Designing a minibinder for ribosomal protein uS8c

The target is small ribosomal subunit protein uS8c from Adiantum capillus-veneris.

Target sequence: MNNDAISTTVTSIRNANTKRKAMTRIPVTKMTRGIVQILLEEGFLKSVTEHTEGGKIFMDVKLRYFGKEKKPYVATIRYISKPGLRIYCDHIRIPKILGGMGIAILSTSYGLITDREARRRKTGGEILCHIW

Starting binder sequence: QDYRVFIKSVDIDGNNASVVINLLNVNTGKIERYHLKFQFDKDGKEALKIEADDYEDPDIQKIVQTIAELISLSMQ

Backbone model:
């Protein structure tokens, strides 16, 4: 469930970045909206617009690039938890495990939050992916 | 089979990492504790040496390599 939403979002962004597209469209679910909102707030995305087509809600996600050579802002997205293999940590271990560059997205009792927010709230959870 | 990994300790010293996990097999309910040791390259991108019990087991390999990727991210 969580990996499906992350996979959908990550694959769409990665494919669009590879093709240097200005935007990509991601179906809205509670999970995909949460992931996209985090990416927008952390500065990885230029903008997000929601709209409805055929009774389904979509997000048009505008991608961010550097300079005339259009180097993607999202350099790497790595899945941590995978189908059949869920990785959990508590808040005490987050600084040692997730203290590198970029952000980690965790699934917690507060919903999808970043490693920084998880430390602030003193909550652990499932480590979903790492983005830098 | 379905597993849940609970990270119990992490000790990173230079390019070396020692990790203790509890590994829950969701299908059997069995919980085992694993002590993992990694030696990474100078950039922290690749595990050059891995020490783990039962590493010949494909399931354990997948688990240990996932932990290696997570630790690698913390080193970059």
């Amino acid at each position: 469930m969580n990996n499906d939403a992350i996979s959908t979002t990550v694959t769409s962004i990665r494919n669009a970045n590879t093709k240097r597209k200005a935007m990509t469209r991601i179906p809205v679910t509670k999970m995909t909206r949460g992931i996209v909102q985090i990416l927008l707030e952390e500065g990885f995305l230029k903008s997000v617009t929601e709209h409805t087509e055929g009774g389904k809600i979509f997000m048009d996600v505008k991608l961010r690039y550097f300079g005339k050579e259009k180097k993607p802002y999202v350099a790497t997205i790595r899945y941590i938890s995978k189908p059949g293999l869920r990785i959990y940590c508590d808040h005490i271990r987050i600084p040692k495990i997730l203290g590198g560059m970029g952000i980690a997205i965790l699934s917690t009792s507060y919903g999808l939050i970043t490693d920084r927010e998880a430390r602030r709230r003193k909550t652990g959870g499932e480590i979903l992916c790492h983005i830098w | 089979q379905d597993y849940r990994v609970f990270i119990k300790s992490v000790d990173i010293d230079g390019n070396n990492a020692s990790v203790v996990i509890n590994l829950l097999n969701v299908n059997t309910g069995k919980i085992e504790r694993y002590h993992l040791k990694f030696q990474f390259d100078k950039d922290g991108k690749e595990a050059l040496k891995i020490e783990a019990d039962d590493y010949e087991d494909p399931d354990i390999q997948k688990i240990v390599q996932t932990i290696a990727e997570l630790i690698s991210l913390s080193m970059q």

All structures and binding outcomes here are computed predictions, not measurements.

1. The first variant changes the binder from D to E at position 2, R to E at position 4 and I to V at position 63. In the starting design, D2 touches target G84, R4 lies against target R86 and Y88, and helix residue I63 meets target L85. Computed binding is about the same, so the starting design remains the incumbent, the best so far. E2 only grazes target G84, E4 keeps target Y88 alone, and V63 still meets target L85. A new salt bridge from binder E69 to target K82 may offset the losses.

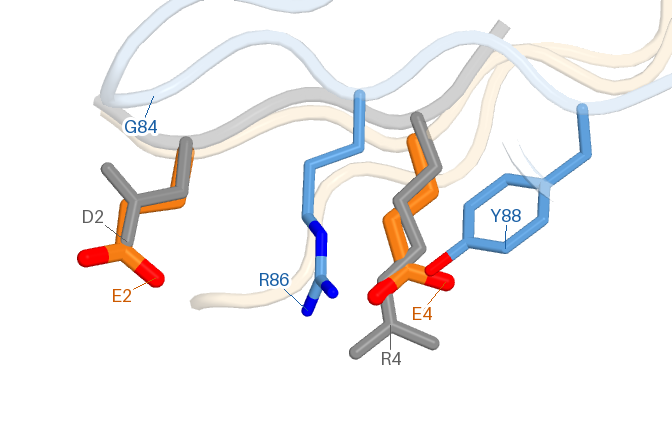
R to E at position 4 and D to E at position 2, with old side chains gray, new ones orange, and target G84, R86 and Y88 blue. The close-ups each come from a single predicted structure, whose polar contacts are dashed; the text goes by what most predictions agree on, which may be fewer bonds.

2. Next come Y to S at position 3, K to R at position 8 and I to M at position 12, all in the binder's first strand. Y3 pairs its backbone with target G84 and R86, K8 has a backbone hydrogen bond to target R93, and I12 has no lasting contact. Computed binding goes down. S3 keeps the pairing and M12 stays uninvolved, but R8 loses the hydrogen bond and binder D2 leaves target G84. Loosening at both ends of the paired stretch may be responsible.

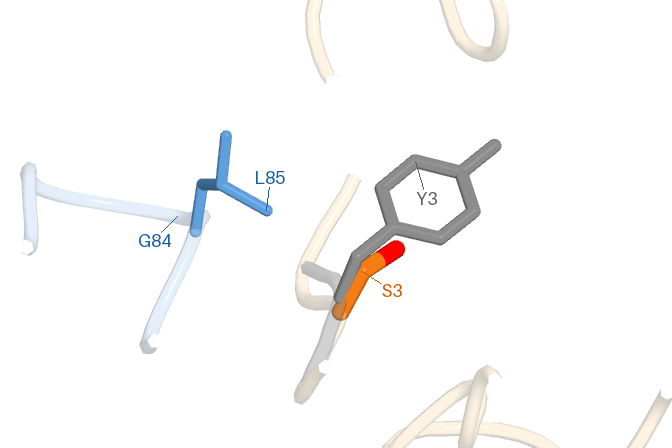
Y to S at position 3, beside target G84 and L85.

3. This variant combines K to V at position 8, E to R at position 69 and L to K at position 70. K8 and E69 make backbone hydrogen bonds to target R93 and R78 respectively, while L70 rests on target I80 and I127. The set is computed to be strongly unfavorable. No reliable complex emerges, so new contacts are unknown. Plausibly, K70 brings charge into a hydrophobic patch and R69 repels target R78.

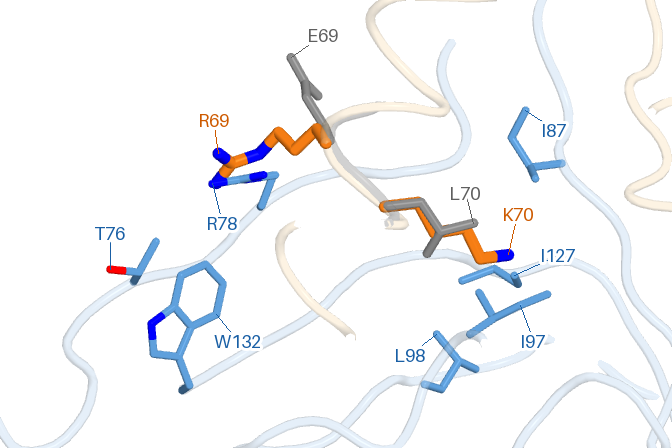
L to K at position 70 and E to R at position 69, overlaid on the incumbent's pose near target R78, I87 and I127.

4. The mutations are R to H at position 4, I to A at position 7 and S to G at position 74. R4 contacts target R86 and Y88, I7 sits on target I87 and pairs with the backbone of target Y88, and S74 grazes target K96. Computed binding goes down sharply, and the binder's placement becomes uncertain. Alanine may remove hydrophobic support from the strand, although the other mutations could contribute.

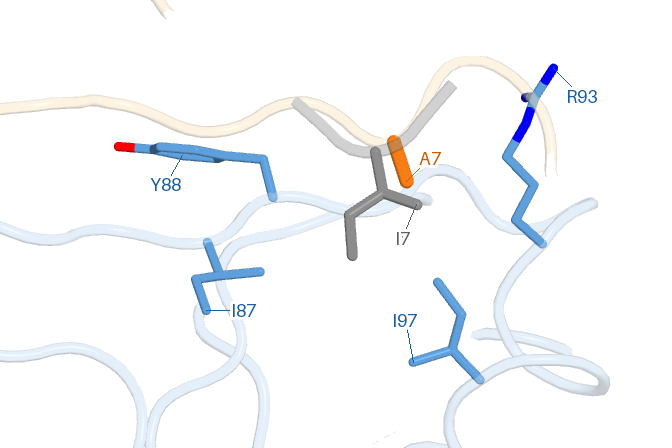
I to A at position 7, with target I87, Y88, R93 and I97.

5. Now take Y to L at position 3, I to W at position 7 and L to F at position 70. Y3 pairs with target G84 and R86, I7 meets target I87 and Y88, and L70 covers target I80 and I127. The result is a large drop in computed binding, with no dependable bound structure. The bulky rings may not fit where the aliphatic side chains sit.

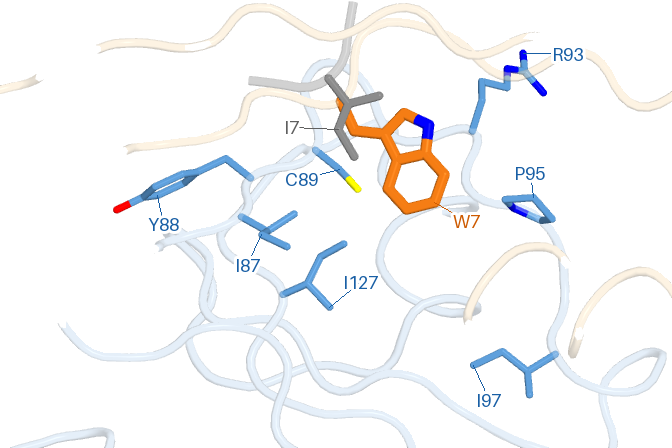
I to W at position 7, among target I87, C89, P95 and I127.

6. This variant carries V to N at position 5, L to F at position 70 and L to Q at position 73. V5 pairs with target R86 and Y88 and touches target I87. L70 contacts target I80 and I127, and L73, just past the helix, meets target R78, H130 and W132. Computed binding falls steeply, and the binder cannot be placed with confidence. Polar amides are costly to bury, which may hurt at positions 5 and 73, and F70 is again a suspect.

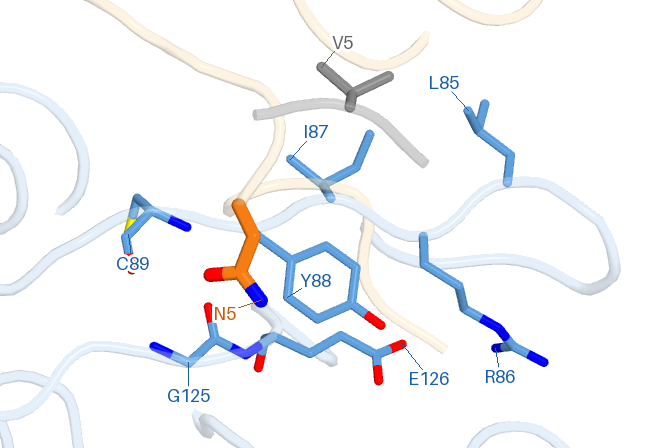
V to N at position 5, overlaid on the incumbent's pose near target R86, I87 and Y88.

7. Consider Q to I at position 1, V to I at position 5 and I to F at position 63. Q1 brushes target G84, the V5 side chain touches target I87, and I63 touches target L85. The combination is computed to be unfavorable. Those contacts all persist, and I5 also reaches target L85. The contacts do not explain the decline, though crowding by the larger side chains is possible.

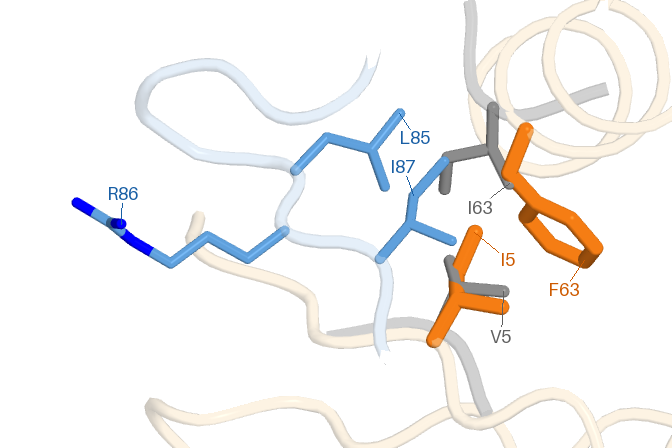
V to I at position 5 and I to F at position 63, against target L85, R86 and I87.

8. The next mutations are S to A at position 18, K to E at position 62 and L to V at position 70. S18, in the second strand, and K62, in the helix, have no stable target partner, while L70 lies on target I80 and I127. Computed binding goes up, and all three mutations enter the incumbent. E62 forms a salt bridge with target K82 and touches target L85. V70 keeps target I80 but not I127, and binder D2 loosens from target G84. Reversing a charge near a target lysine is a plausible benefit, but its effect is not isolated.

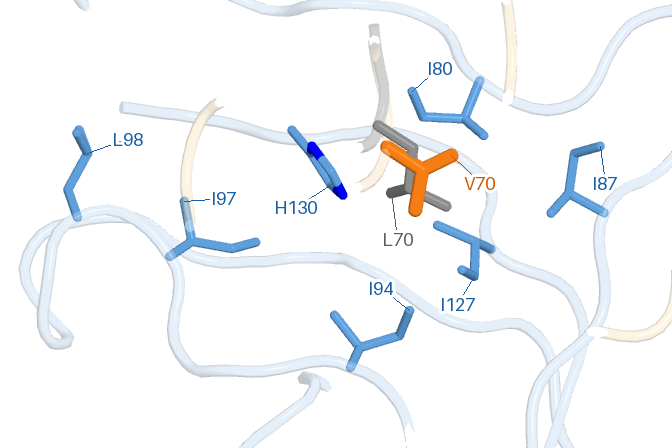
L to V at position 70, with target I80, I87 and I127.

9. The new incumbent receives V to Y at position 5, F to M at position 6 and I to M at position 67. The side chains of V5 and I67 both touch target I87, and F6 lies against target Y88. Computed binding goes down a long way, leaving no trustworthy arrangement to inspect. Tyrosine may be too large for position 5, and M6 gives up an aromatic partner for target Y88.

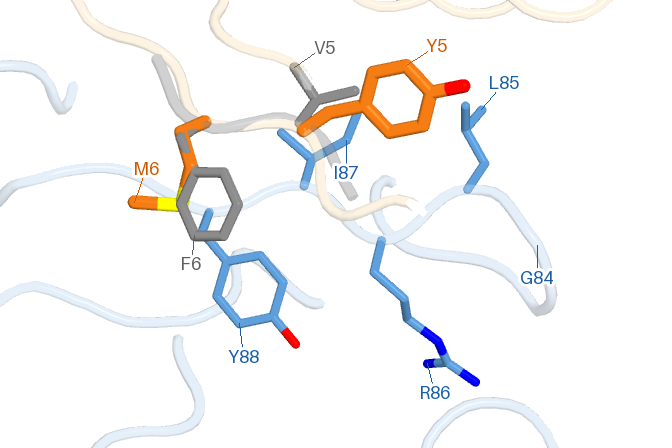
V to Y at position 5 and F to M at position 6, along target L85 through Y88.

10. Here the changes are V to K at position 5, K to D at position 8 and L to V at position 73. V5 sits on target I87, and K8 bonds to target R93. In this incumbent, L73 contacts target I97, L98, H130 and W132, with a backbone hydrogen bond to that L98. The variant is computed to be much less favorable, and its bound geometry is unresolved. Lysine probably suits the nonpolar site poorly, and V73 may lack leucine's reach.

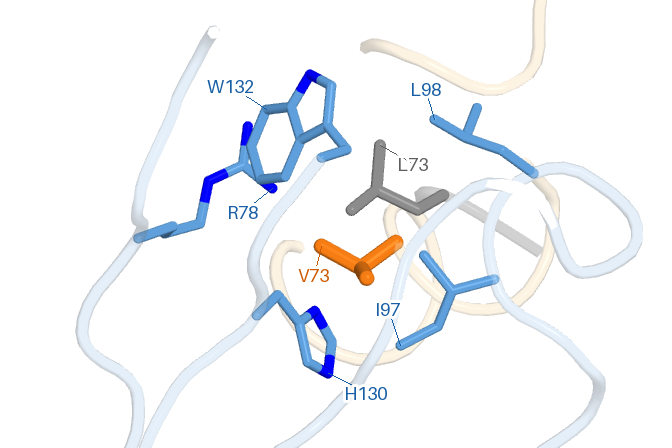
L to V at position 73, overlaid on the incumbent's pose near target I97, L98, H130 and W132.

11. This variant has D to E at position 2, V to L at position 10 and V to R at position 70. D2 skims target G84, V10 touches target P95, and V70 touches target I80. There is a large loss of computed binding, and no convincing complex. As in variant 3, a long, charged side chain at position 70 seems a poor match for the hydrophobic surface opposite.

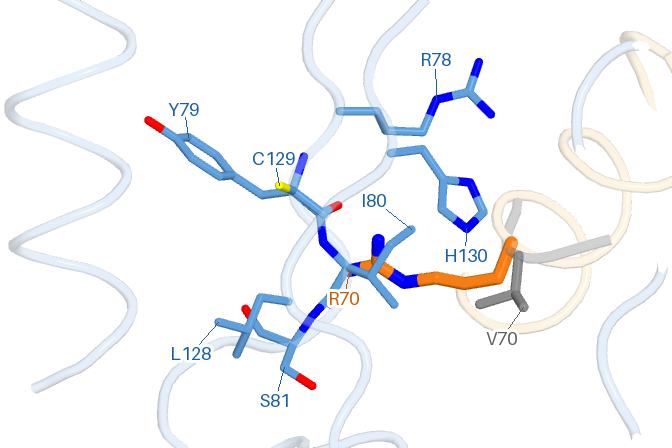
V to R at position 70, overlaid on the incumbent's pose near target R78, I80 and H130.

12. Next are V to A at position 5, T to S at position 28 and M to F at position 75. V5 pairs with target R86 and Y88 and touches target I87, while loop residues T28 and M75 have no persistent contact. The set is computed to be favorable and becomes the incumbent. A5 keeps the pairing without touching target I87, and S28 and F75 remain uninvolved. Binder I7 gains target R93, V70 gains target P95, and R4 nears the like-charged target R86. Meanwhile, E62 stops touching target L85, and L73 releases target I97 and H130. Alanine may let the binder settle differently, though the loop mutations could also matter.

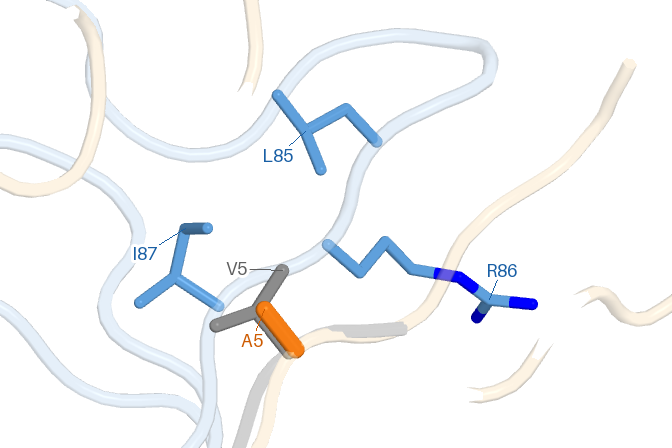
V to A at position 5, opposite target L85, R86 and I87.

13. The mutations are D to A at position 2, K to R at position 8 and S to K at position 74. D2 grazes target G84, K8 bonds to target R93, and S74 lightly contacts target P95 and K96. Computed binding goes down sharply. A2 and R8 preserve the old contacts and K74 rests on target P95, but binder L73 loses its packing against target L98. That loss, or added positive charge near target K96, may contribute.

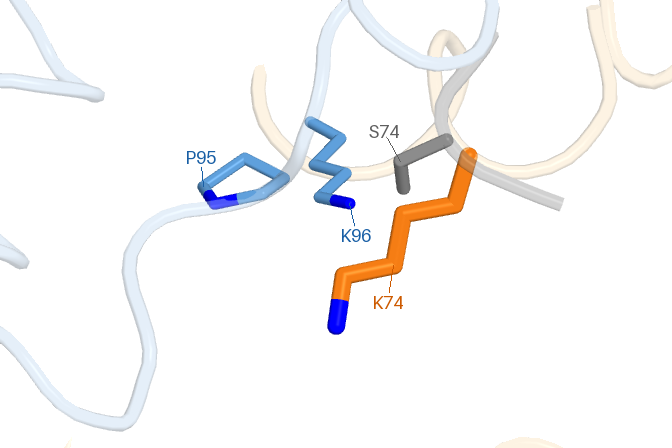
S to K at position 74, beside target P95 and K96.

14. Now take Q to K at position 1, F to K at position 6 and K to Y at position 8. Q1 brushes target G84, F6 lies on target Y88, and K8 has its backbone bond to target R93. Computed binding goes down. Each new residue keeps the same partner, but binder I7 slips off target R93. Lysine may also cover the ring of target Y88 less well than phenylalanine does.

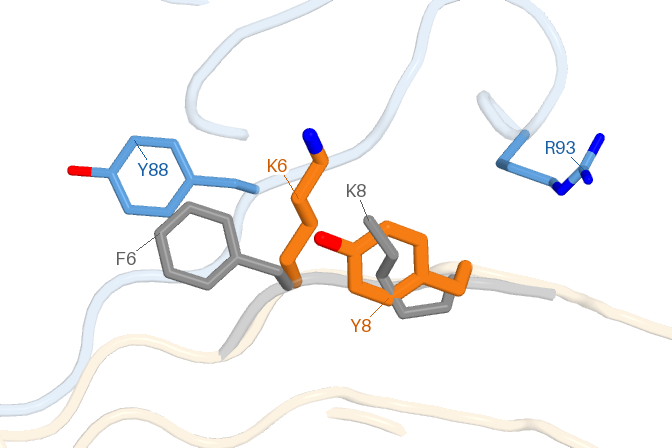
F to K at position 6 and K to Y at position 8, with target Y88 and R93.

15. This variant combines E to D at position 69, V to Y at position 70 and S to E at position 74. E69 touches target R78, V70 meets target I80 and P95, and S74 skims target P95 and K96. It is computed to be strongly unfavorable. D69 adds a backbone hydrogen bond to target R78, Y70 reaches target I127 and bonds to the backbone of target R93, and E74 rests on target P95. However, binder L73 loses target L98 entirely, and I7 loses target R93. The tyrosine may gain its contacts by displacing more useful ones.

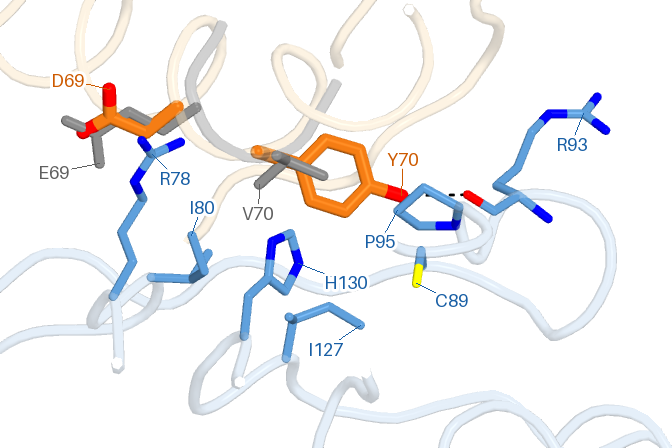
V to Y at position 70 and E to D at position 69, among target R78, I80, R93, P95 and I127.

16. Consider I to K at position 12, E to K at position 32 and H to L at position 35. I12 is in the first strand, E32 and H35 are in the third, and none consistently touches the target. Computed binding goes up, so all three are carried forward. The new residues make no lasting target contact either, leaving the gain unexplained by the interface. An effect on the binder's own fold is one possibility.

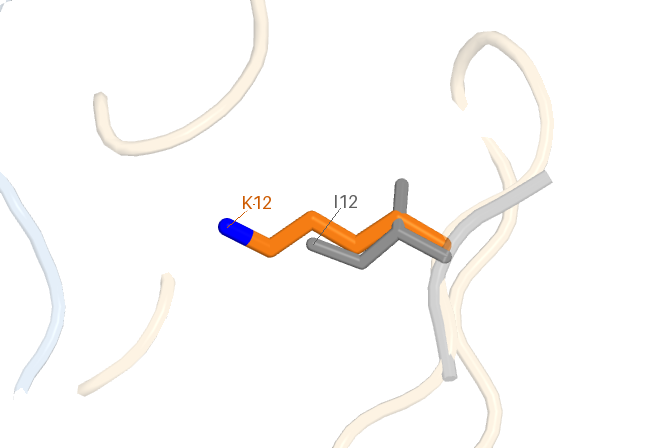
I to K at position 12, with no target residue close enough to draw.

17. The next changes are I to Y at position 7, V to H at position 70 and L to W at position 73. The I7 side chain contacts target I87, C89 and R93, V70 meets target I80 and P95, and L73 meets target L98 and W132. Computed binding drops far below the incumbent's. Y7 trades target R93 for I127, H70 hydrogen-bonds to target H130, and W73 reaches target R78. Yet binder T66 loses target I80 and I87, and binder I67 also loses that I87, suggesting that the rings push the helix out of place.

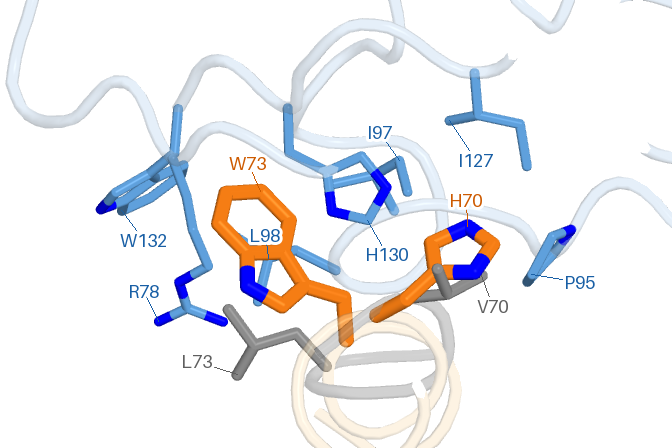
L to W at position 73 and V to H at position 70, near target R78, L98, H130 and W132.

18. This variant carries A to I at position 5, E to Y at position 69 and S to E at position 72. A5 pairs with target R86 and Y88, E69 touches target R78, and S72 grazes target R78 and I97. The combination is computed to be highly unfavorable. I5 adds contact with target L85 and I87, Y69 stays on target R78, and binder E72 and E62 form salt bridges with target R78 and K82 respectively. But I7 loses target R93 and I67 loses target I87. Bulk at position 5 may again disturb the fit.

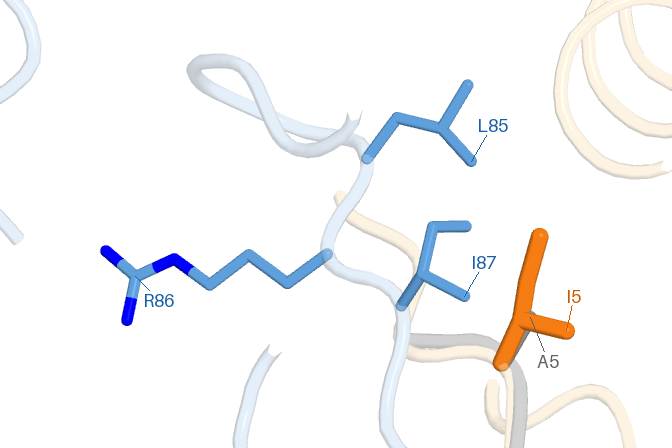
A to I at position 5, opposite target L85, R86 and I87.

19. The mutations are I to K at position 67, E to I at position 69 and L to I at position 73. I67 touches target I87, E69 touches target R78, and L73 meets target L98 and W132. Computed binding goes down steeply, with no reliable placement of the binder. K67 probably brings charge into a nonpolar contact, while I69 removes an acid beside a target arginine.

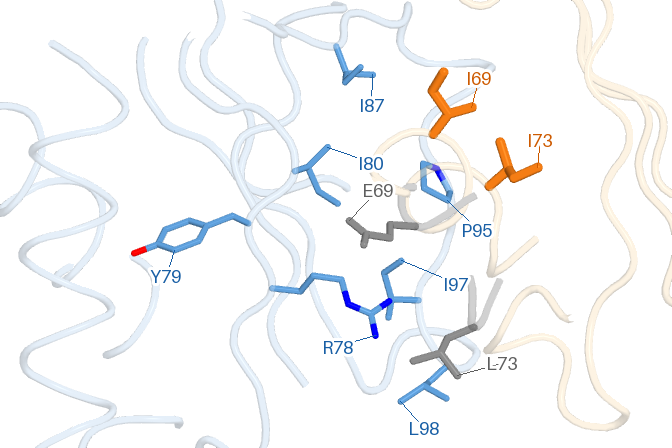
L to I at position 73 and E to I at position 69, overlaid on the incumbent's pose near target R78, I97 and L98.

The best design is variant 16, which also inherits the mutations of variants 8 and 12. Its computed binding is far better than the starting design's, and its interface is predicted with confidence.

Final binder sequence: QDYRAFIKSVDKDGNNAAVVINLLNVNSGKIKRYLLKFQFDKDGKEALKIEADDYEDPDIQEIVQTIAEVISLSFQ

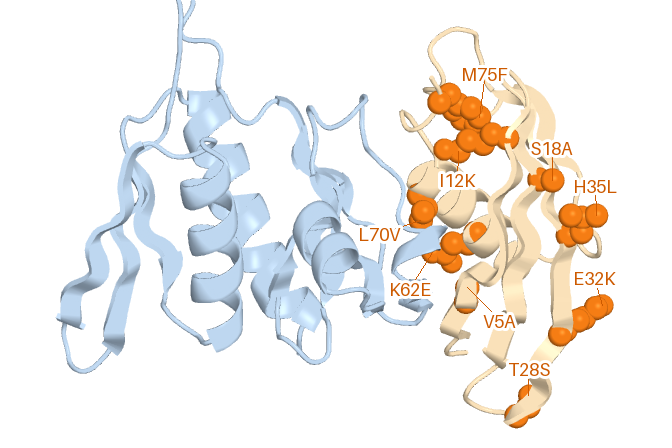
The whole final complex, with the target pale blue, the binder pale orange and side chains that differ from the start as orange spheres.

The predictions favor a binder that pairs a strand with the target's backbone and lays a helix over the neighboring hydrophobic surface. Binder positions 3, 5 and 7 supply the pairing with target G84, R86 and Y88, and K8 adds a backbone bond to target R93. Since every variant changes several residues, side-chain preferences are inferences. They point to a small residue such as alanine at position 5, phenylalanine at 6 against target Y88, and isoleucine at 7 against target I87, C89 and R93.

Along the helix, binder I63, T66 and I67 together cover target I80, L85 and I87. The predictions favor glutamate at position 69 beside target R78, a compact aliphatic residue such as valine at 70 against target I80 and P95, and leucine at 73 against target L98 and W132. Glutamate at 62 may help, although its salt bridge is not a steady feature of the final model.

The changes to avoid, by these predictions, are charged or polar replacements at positions 5, 67, 70 and 73, large rings at 5, 7, 70 and 73, and trimming position 7 to alanine. Added contacts, even salt bridges, do not ensure better computed binding when the existing fit of strand and helix is disturbed.